# A nanobody against a Rhodobacterales GST N-terminal domain-containing protein

An aspartate stands out at this site on the target, a GST N-terminal domain-containing protein from Rhodobacterales, because it puts a negative charge beside a patch rich in phenylalanine.

Target sequence: MMILYHAPYSRSSTMVTLLHELDAIDAVTIQPVTIQRPGNADTKRDSRNPHPEGKVPFLTAGDDTVRERAAIVIYLCQCFPQAGLGRNFGDPDYGRFLSWLCYYQGVVEPVLVAKFTQMENDALKSSFGNFSEMSRNISEGLADKDYLLGQISAADILMASPFMFFPDFCPDDAKIKAWVRRLSERPSFAKTAQYDKELMSPHH

Starting nanobody: QLQLVESGGGLVQAGGSMRLSCAASGTIRYFEVGWHRQAPGKQRELVAKILRDTTTYDDSVKGRFTISRDNTKNTVYLQMNSLKVEDTAVYYCAARSFYDYGKQYWGQGTQVTVSS

Folding the sequences together gives this model.
């Protein structure tokens, strides 16, 4: 039995979207939990959340656990290969698939955090690059393609997600804007938004 | 949940000044906080926003309104000078953080009425 631990309007929302895209929403149990968020004066850890730091997303599969969004993406794509959103060792573009997922987790997320918090400096730029470099890398990676690997993959879902949730952070680049719009029109994102809205209802 | 409470609204003559306050129930250090307004029969529109030291203003209020923050009091202010009748609206405080992934928190609003 697989359980995805999820909080509405969080980075785990992208994992719910991925489950819809994998046609696996009924095969994985979603356990809503609360998480500690900036600005909440009296929050405590949710005892239902097994994540060692009280964060989301977190995935359990029997005795196995998976944390970090990029790892969860790889794991779920291997569990549910029929949608063709993953790549495995030996597949064409496997290295590029892994690279994009790791680029999101290790570069895009820190670059966007630094930009949002206005904590950019030379050390961060040297280690992770900046918003301009990130934007160029995504645009060049798209090239003349509709998606990062040509055909849609889970890399698109993860990489584009921050630009859907924070449109002000979408690079001012025509290819990136078209790519984000193309992905945002998929039903999976609307289904996730509705689910998160329902979880925030007063009766919960 | 972050709660936002506006205060400072009321009636003022055209050309006058008024300061709105938005008190937050917790730290807003890494929040983007903004003031929006909704005039009768119109859509809610952004007036000003602040993220750390960076401020953004709608063109209609530039030079007249100033947004500022006091992180020790978890409070954001909107100083409104040279008020015009067209500034009449309900003013709402709004906040969001990168960590809430699209969730925007809203206050209940405070009425500002500018009389001629």

Nothing here is measured in the lab: structures and outcomes alike come from a model's prediction of the interface. Numbering is sequential along each chain and follows no antibody scheme.

The aspartate is target D168, which initially forms salt bridges with binder K49 and R96. The nanobody's CDR3 covers the hydrophobic patch of target L112, V113, F116, F165, F166 and F169. CDR2 lies against target F116 to Q118, while CDR1 and the N-terminus reach the target loop spanning R37 to N40.

Variant 1. The variant with Y to D at position 101, in CDR3, shows greatly reduced predicted binding compared with the starting design. The tyrosine lies against target Y9, S10, R11, F165 and F166, whereas with aspartate the nanobody cannot be placed reliably. A small charged group is probably a poor replacement for a ring spanning so much surface, even with an arginine nearby. The starting design remains the current lead.

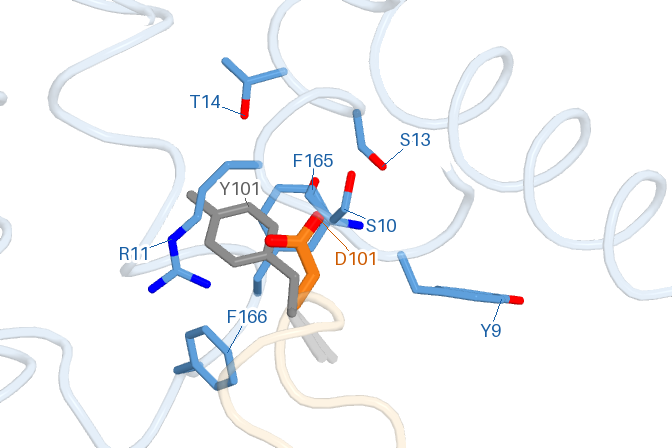
Y to D at position 101 is laid onto the earlier pose, with the old side chain gray, the new one orange and target residues, including Y9, R11, F165 and F166, blue. Throughout, dashed lines are the polar contacts of just the one model drawn; the text follows the consensus of the predictions, so the two can differ.

Variant 2. Relative to the current lead, T to L at position 54 with F to G at position 98 is predicted to strongly disfavor complex formation. In CDR2, T54 hydrogen-bonds to target Q118. In CDR3, F98 nestles among target L112, V113, F116, F166 and F169. The variant removes both the hydroxyl and the ring, yields no dependable pose and is dropped. Uncovering the hydrophobic patch seems the likelier cause, though the pair does not separate the two effects.

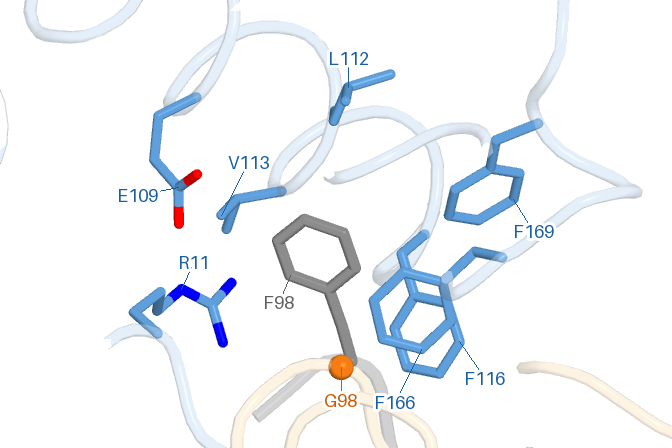
F to G at position 98 is overlaid on the earlier pose, among target L112, V113, F116, F166 and F169.

Variant 3. When L to Y at position 51 is modeled, the complex is greatly destabilized. This CDR2 leucine rests on target F116 while its backbone hydrogen-bonds to target Q118. Tyrosine may be too bulky for the space, although there is no trustworthy pose in which to check. Leucine stays.

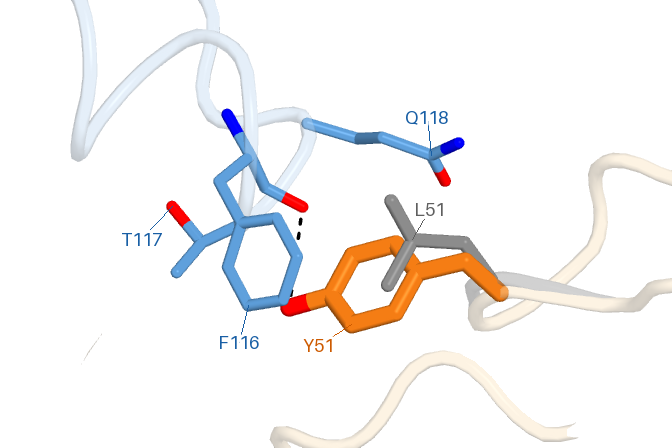
L to Y at position 51 is shown beside target F116, T117 and Q118.

Variant 4. Our model suggests that Y to F at position 99 enhances recognition of the target. The CDR3 tyrosine leans only on target P38, while phenylalanine also reaches target V113, F116 and T117. Shedding the hydroxyl plausibly lets the ring settle onto nonpolar surface without burying a polar group. Next door, binder F98 trades its packing against target R11 for P162 and F165. This variant becomes the current lead.

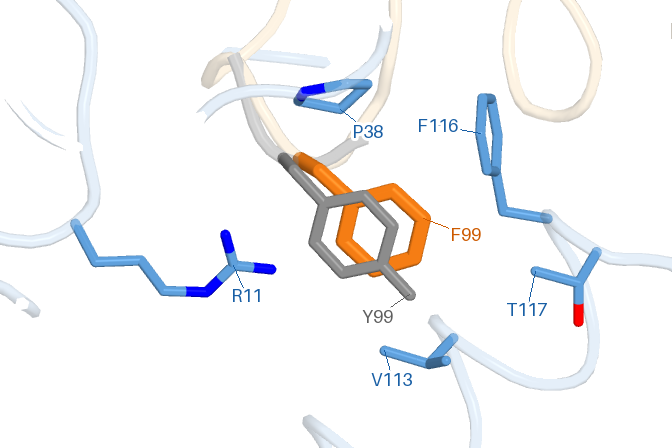
Y to F at position 99 is shown with target P38, V113, F116 and T117.

Variant 5. With F to S at position 98, predicted binding trails far behind that of the current lead. The ring contacts target L112, V113, F116, P162, F165, F166 and F169, and with serine no convincing arrangement emerges. A small polar side chain presumably cannot fill this space, which fits the earlier glycine result. Phenylalanine is retained.

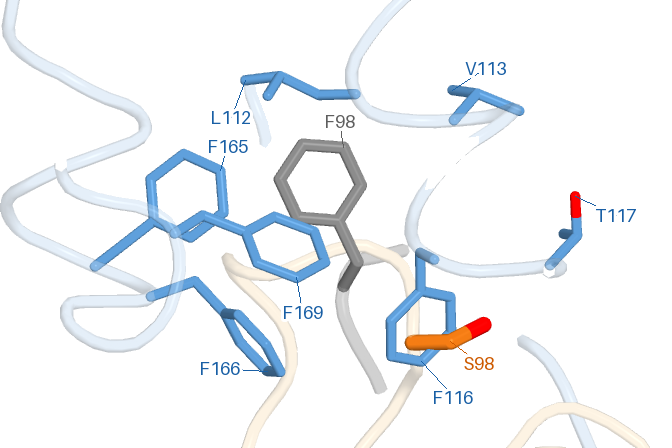
F to S at position 98 is overlaid on the earlier pose, near target L112, V113, F116, F166 and F169.

Variant 6. The variant with E to L at position 32 and D to T at position 53 shows improved predicted binding. In CDR1, E32 holds a negative charge close to target D168, whereas leucine packs against that aspartate and target F166. Position 53, in CDR2, only grazes target Q118 before and after. Relief of charge repulsion is a reasonable reading, but neither substitution is tested alone. Both enter the current lead.

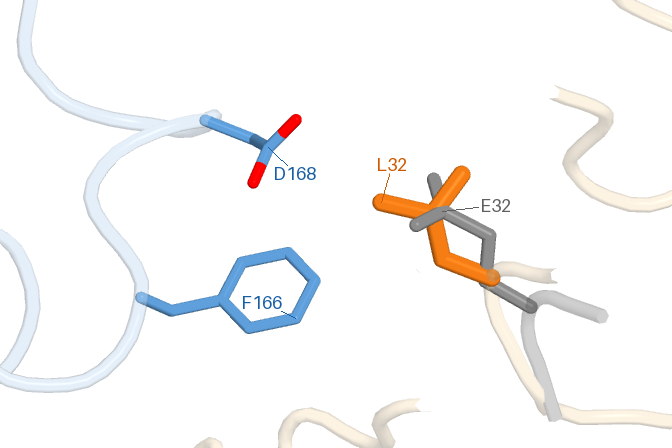
E to L at position 32 is shown beside target F166 and D168.

Variant 7. Relative to the current lead, K to Y at position 103 seems to disfavor complex formation in the model. The CDR3 lysine lies along target Y9, but tyrosine finds no lasting partner. Other contacts shuffle too, and binder T54 loses its hydrogen bond to target Q118. A flexible chain may fit here more easily than a rigid ring. Lysine stays.

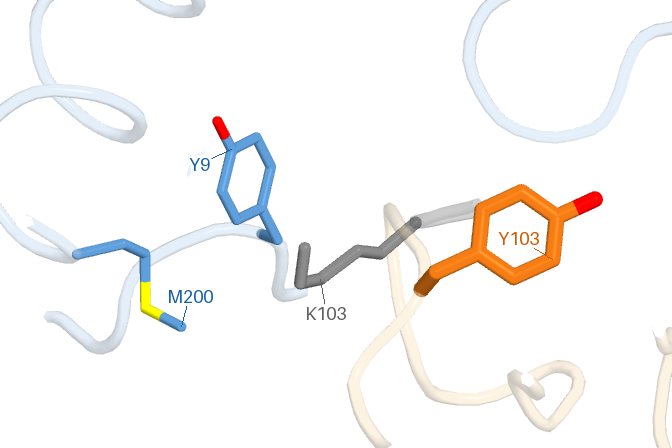
K to Y at position 103 is shown with target Y9 and M200.

Variant 8. When L to E at position 51 is modeled, the complex is destabilized. Glutamate gives up the packing against target F116 and the backbone hydrogen bond to target Q118, merely brushing Q118 and F169. A new hydrogen bond from binder Y101 to target S161 evidently does not compensate. Taken with the tyrosine result, this suggests a preference for a medium-sized hydrophobic side chain, and leucine is kept.

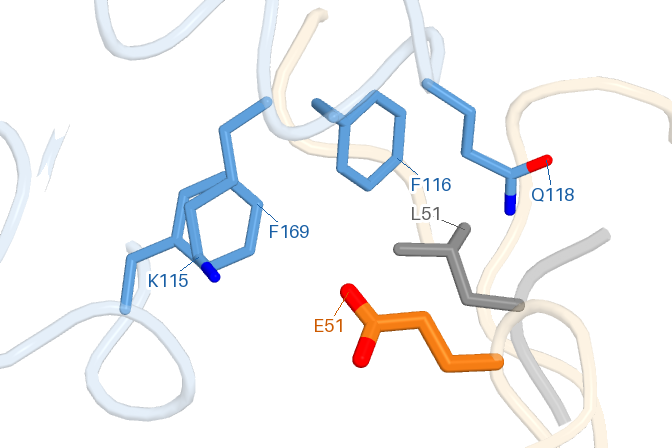
L to E at position 51 is shown near target F116, Q118 and F169.

Variant 9. Our model suggests that T to Y at position 27 has little effect on recognition. Both residues sit against target G39, and the tyrosine variant adds a hydrogen bond between the two backbones. That bond does not involve the ring and brings no evident advantage at this CDR1 position, so the current lead keeps threonine.

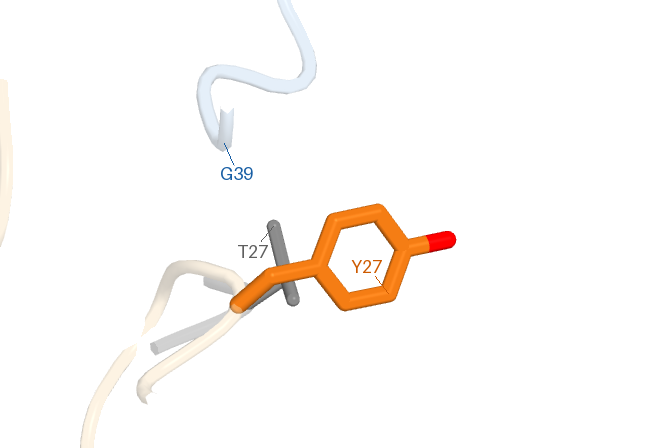
T to Y at position 27 is shown next to target G39.

Variant 10. With R to G at position 52, predicted binding resembles that of the current lead. The CDR2 arginine hydrogen-bonds to the backbone of target T117 and lies across T117 and Q118, while glycine hardly reaches Q118. These contacts apparently add little, perhaps because ordering a long, solvated side chain costs about what it returns. The substitution is not carried forward.

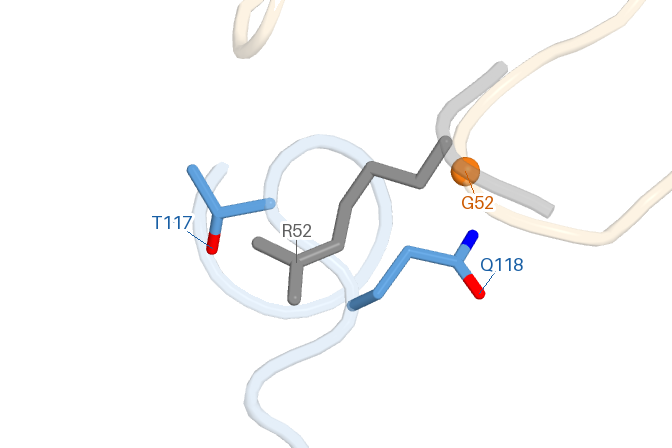
R to G at position 52 is shown beside target T117 and Q118.

Variant 11. The variant with F to M at position 98 shows essentially unchanged predicted binding. Methionine keeps target L112, V113, F116 and F166, though it loses P162, F169 and a backbone hydrogen bond to R11. Binder Y101 meanwhile gains a backbone hydrogen bond with target Y9. Set against serine, this implies that hydrophobic bulk matters more here than aromaticity. The current lead retains F98.

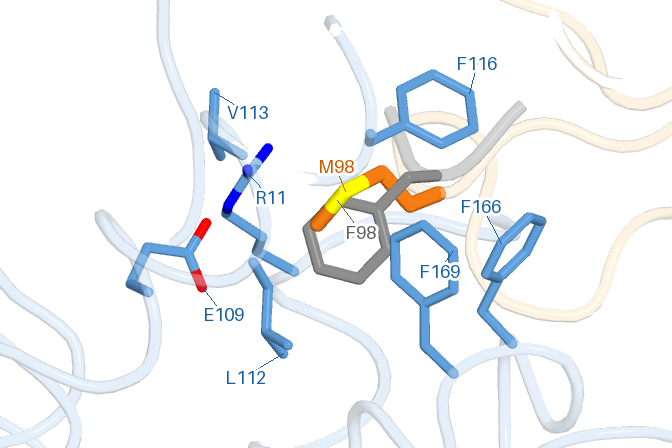
F to M at position 98 is shown among target L112, V113, F116 and F166.

Variant 12. Relative to the current lead, R to Q at position 52 is expected to leave complex formation about the same. Glutamine keeps contact with target Q118 but releases target T117, and binder T53 picks up a hydrogen bond to Q118. As with glycine, the position looks tolerant. Arginine remains.

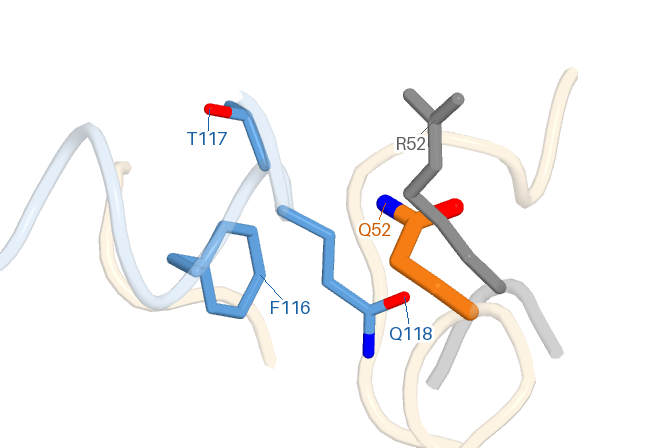
R to Q at position 52 is shown with target F116, T117 and Q118.

Variant 13. When Y to S at position 30 and K to Y at position 103 are modeled together, the complex is destabilized. In CDR1, Y30 rests on target T117, whereas serine only skims target F116. Position 103 again loses target Y9. Since that substitution is unfavorable alone, we cannot say whether serine adds any harm. Neither is adopted.

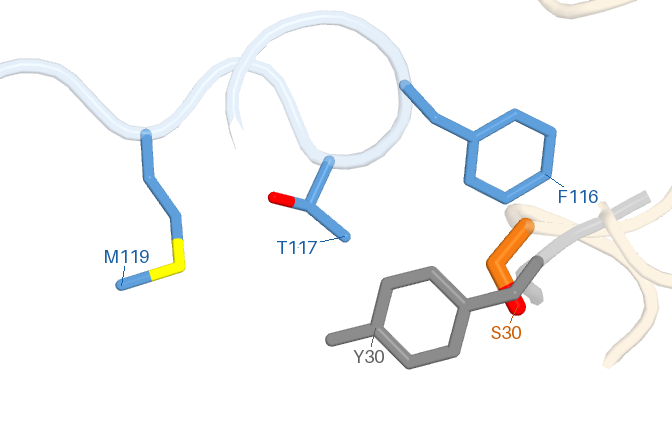
Y to S at position 30 is shown near target F116, T117 and M119.

Variant 14. Our model suggests that F to L at position 99 with Y to P at position 101 hinders recognition. Leucine holds target V113 and F116 but loses P38 and T117. Proline holds target S10 and F165 but gives up Y9, R11, S13 and a hydrogen bond to T14. Both cover less surface, and proline also constrains the backbone, so either could be responsible. Both aromatic residues stay.

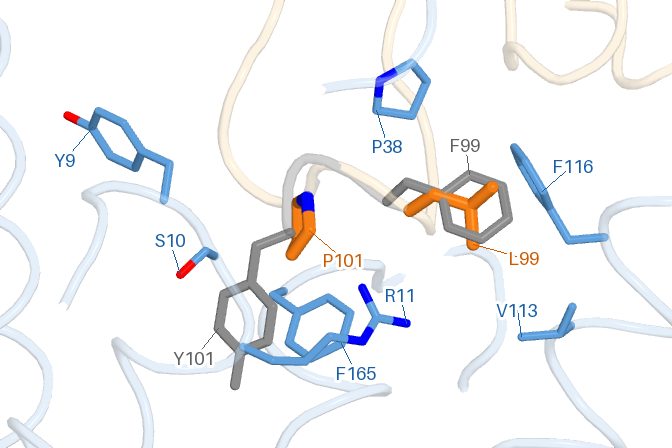
F to L at position 99 and Y to P at position 101 are shown with target Y9, S10, P38, V113, F116 and F165.

Variant 15. With R to P at position 96 and F to Y at position 99, predicted binding falls far below that of the current lead. In CDR3, R96 touches target F166 and forms a salt bridge with target D168, while F99 spans target P38, V113, F116 and T117. The variant has no reliable pose and is set aside. Because the starting design docks with Y99, suspicion falls more on proline, which removes the charge and may distort the loop, but its effect is not isolated.

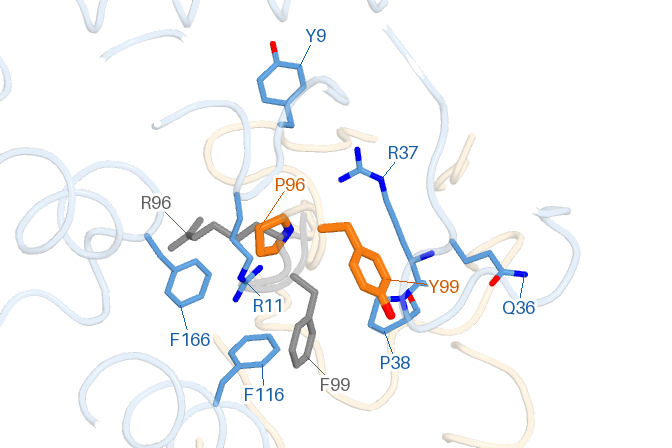
R to P at position 96 and F to Y at position 99 are overlaid on the earlier pose, near target R37, P38, F116 and F166.

Variant 16. The variant with S to W at position 97 shows improved predicted binding. The CDR3 serine scarcely meets target F116 and F166, whereas tryptophan packs against target P38, and the pose shifts. Binder F31 regains P38, and framework L2 gains packing and a backbone hydrogen bond with target G39. In exchange, binder T27 leaves G39 and binder L32 leaves target F166 and D168. Aromatic rings pair well with proline, so a better fit to this loop may explain the gain. The variant becomes the current lead.

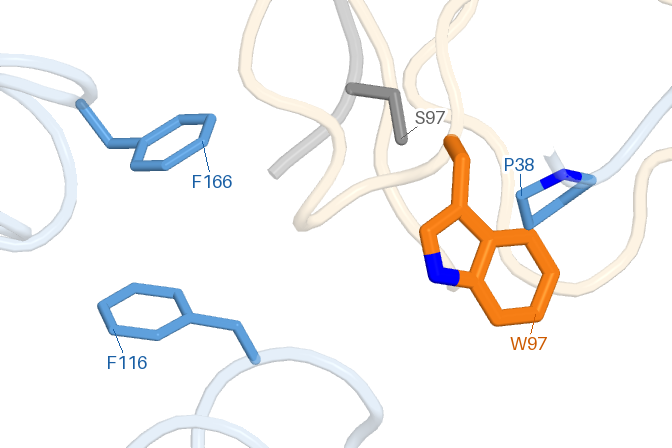
S to W at position 97 is shown with target P38, F116 and F166.

Variant 17. Relative to the current lead, R to K at position 96 is predicted to strongly disfavor complex formation. In the shifted pose arginine only grazes target F166, while lysine packs against it and hydrogen-bonds to the backbone of target F165. Elsewhere some packing changes, and hydrogen bonds disappear between binder L2 and target G39 and between binder T53 and target Q118. The contacts do not readily explain so large a penalty; arginine may help shape CDR3. It stays.

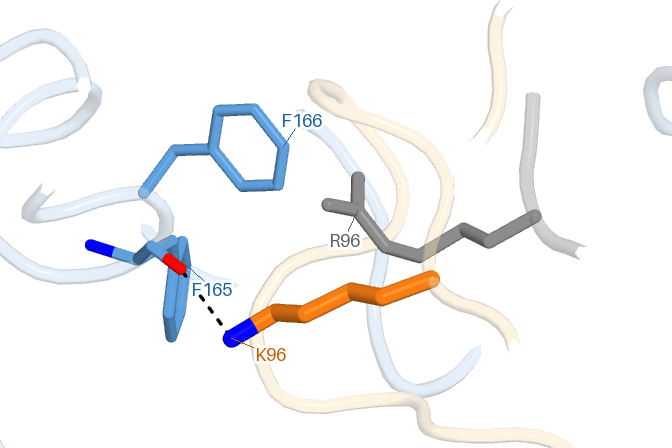
R to K at position 96 is shown beside target F165 and F166.

The best design overall is variant 16, which carries E to L at position 32, D to T at position 53, S to W at position 97 and Y to F at position 99. Its predicted binding is far better than that of the starting design, though the modeled interface is only moderately confident.

Final nanobody: QLQLVESGGGLVQAGGSMRLSCAASGTIRYFLVGWHRQAPGKQRELVAKILRTTTTYDDSVKGRFTISRDNTKNTVYLQMNSLKVEDTAVYYCAARWFFDYGKQYWGQGTQVTVSS

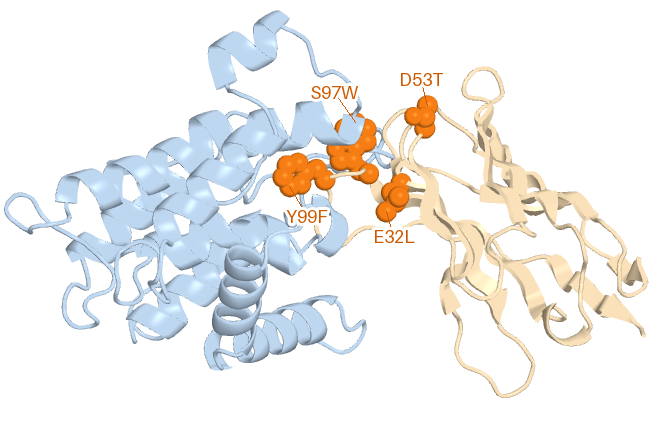
The final complex has the target in pale blue and the binder in pale orange, with side chains that differ from the start as orange spheres.

For this target, the predictions favor a CDR3 with large hydrophobic side chains at positions 97 to 99 and tyrosine at 101. In the final pose, binder W97 meets target P38, binder F98 lies on target V113 and T117, and binder F99 occupies the patch around target L112, P162, F166 and F169. Binder Y101 spans target Y9 to R11, F165 and F166, and hydrogen-bonds to target R69. Methionine can serve at position 98, at least before the pose shifts.

Around that core, the predictions favor binder L51 against target F116, arginine over lysine at 96, and lysine over tyrosine at 103. Salt bridges from binder K49 to target D168 and from binder D100 to target R37 are present in the final model but never tested by substitution. Positions 27 and 52 appear permissive. The choices to avoid are small or polar replacements at 98, aspartate at 101, bulky or acidic residues at 51 and, on the weaker evidence of paired substitutions, proline at 96 or 101 and a negative charge facing target D168.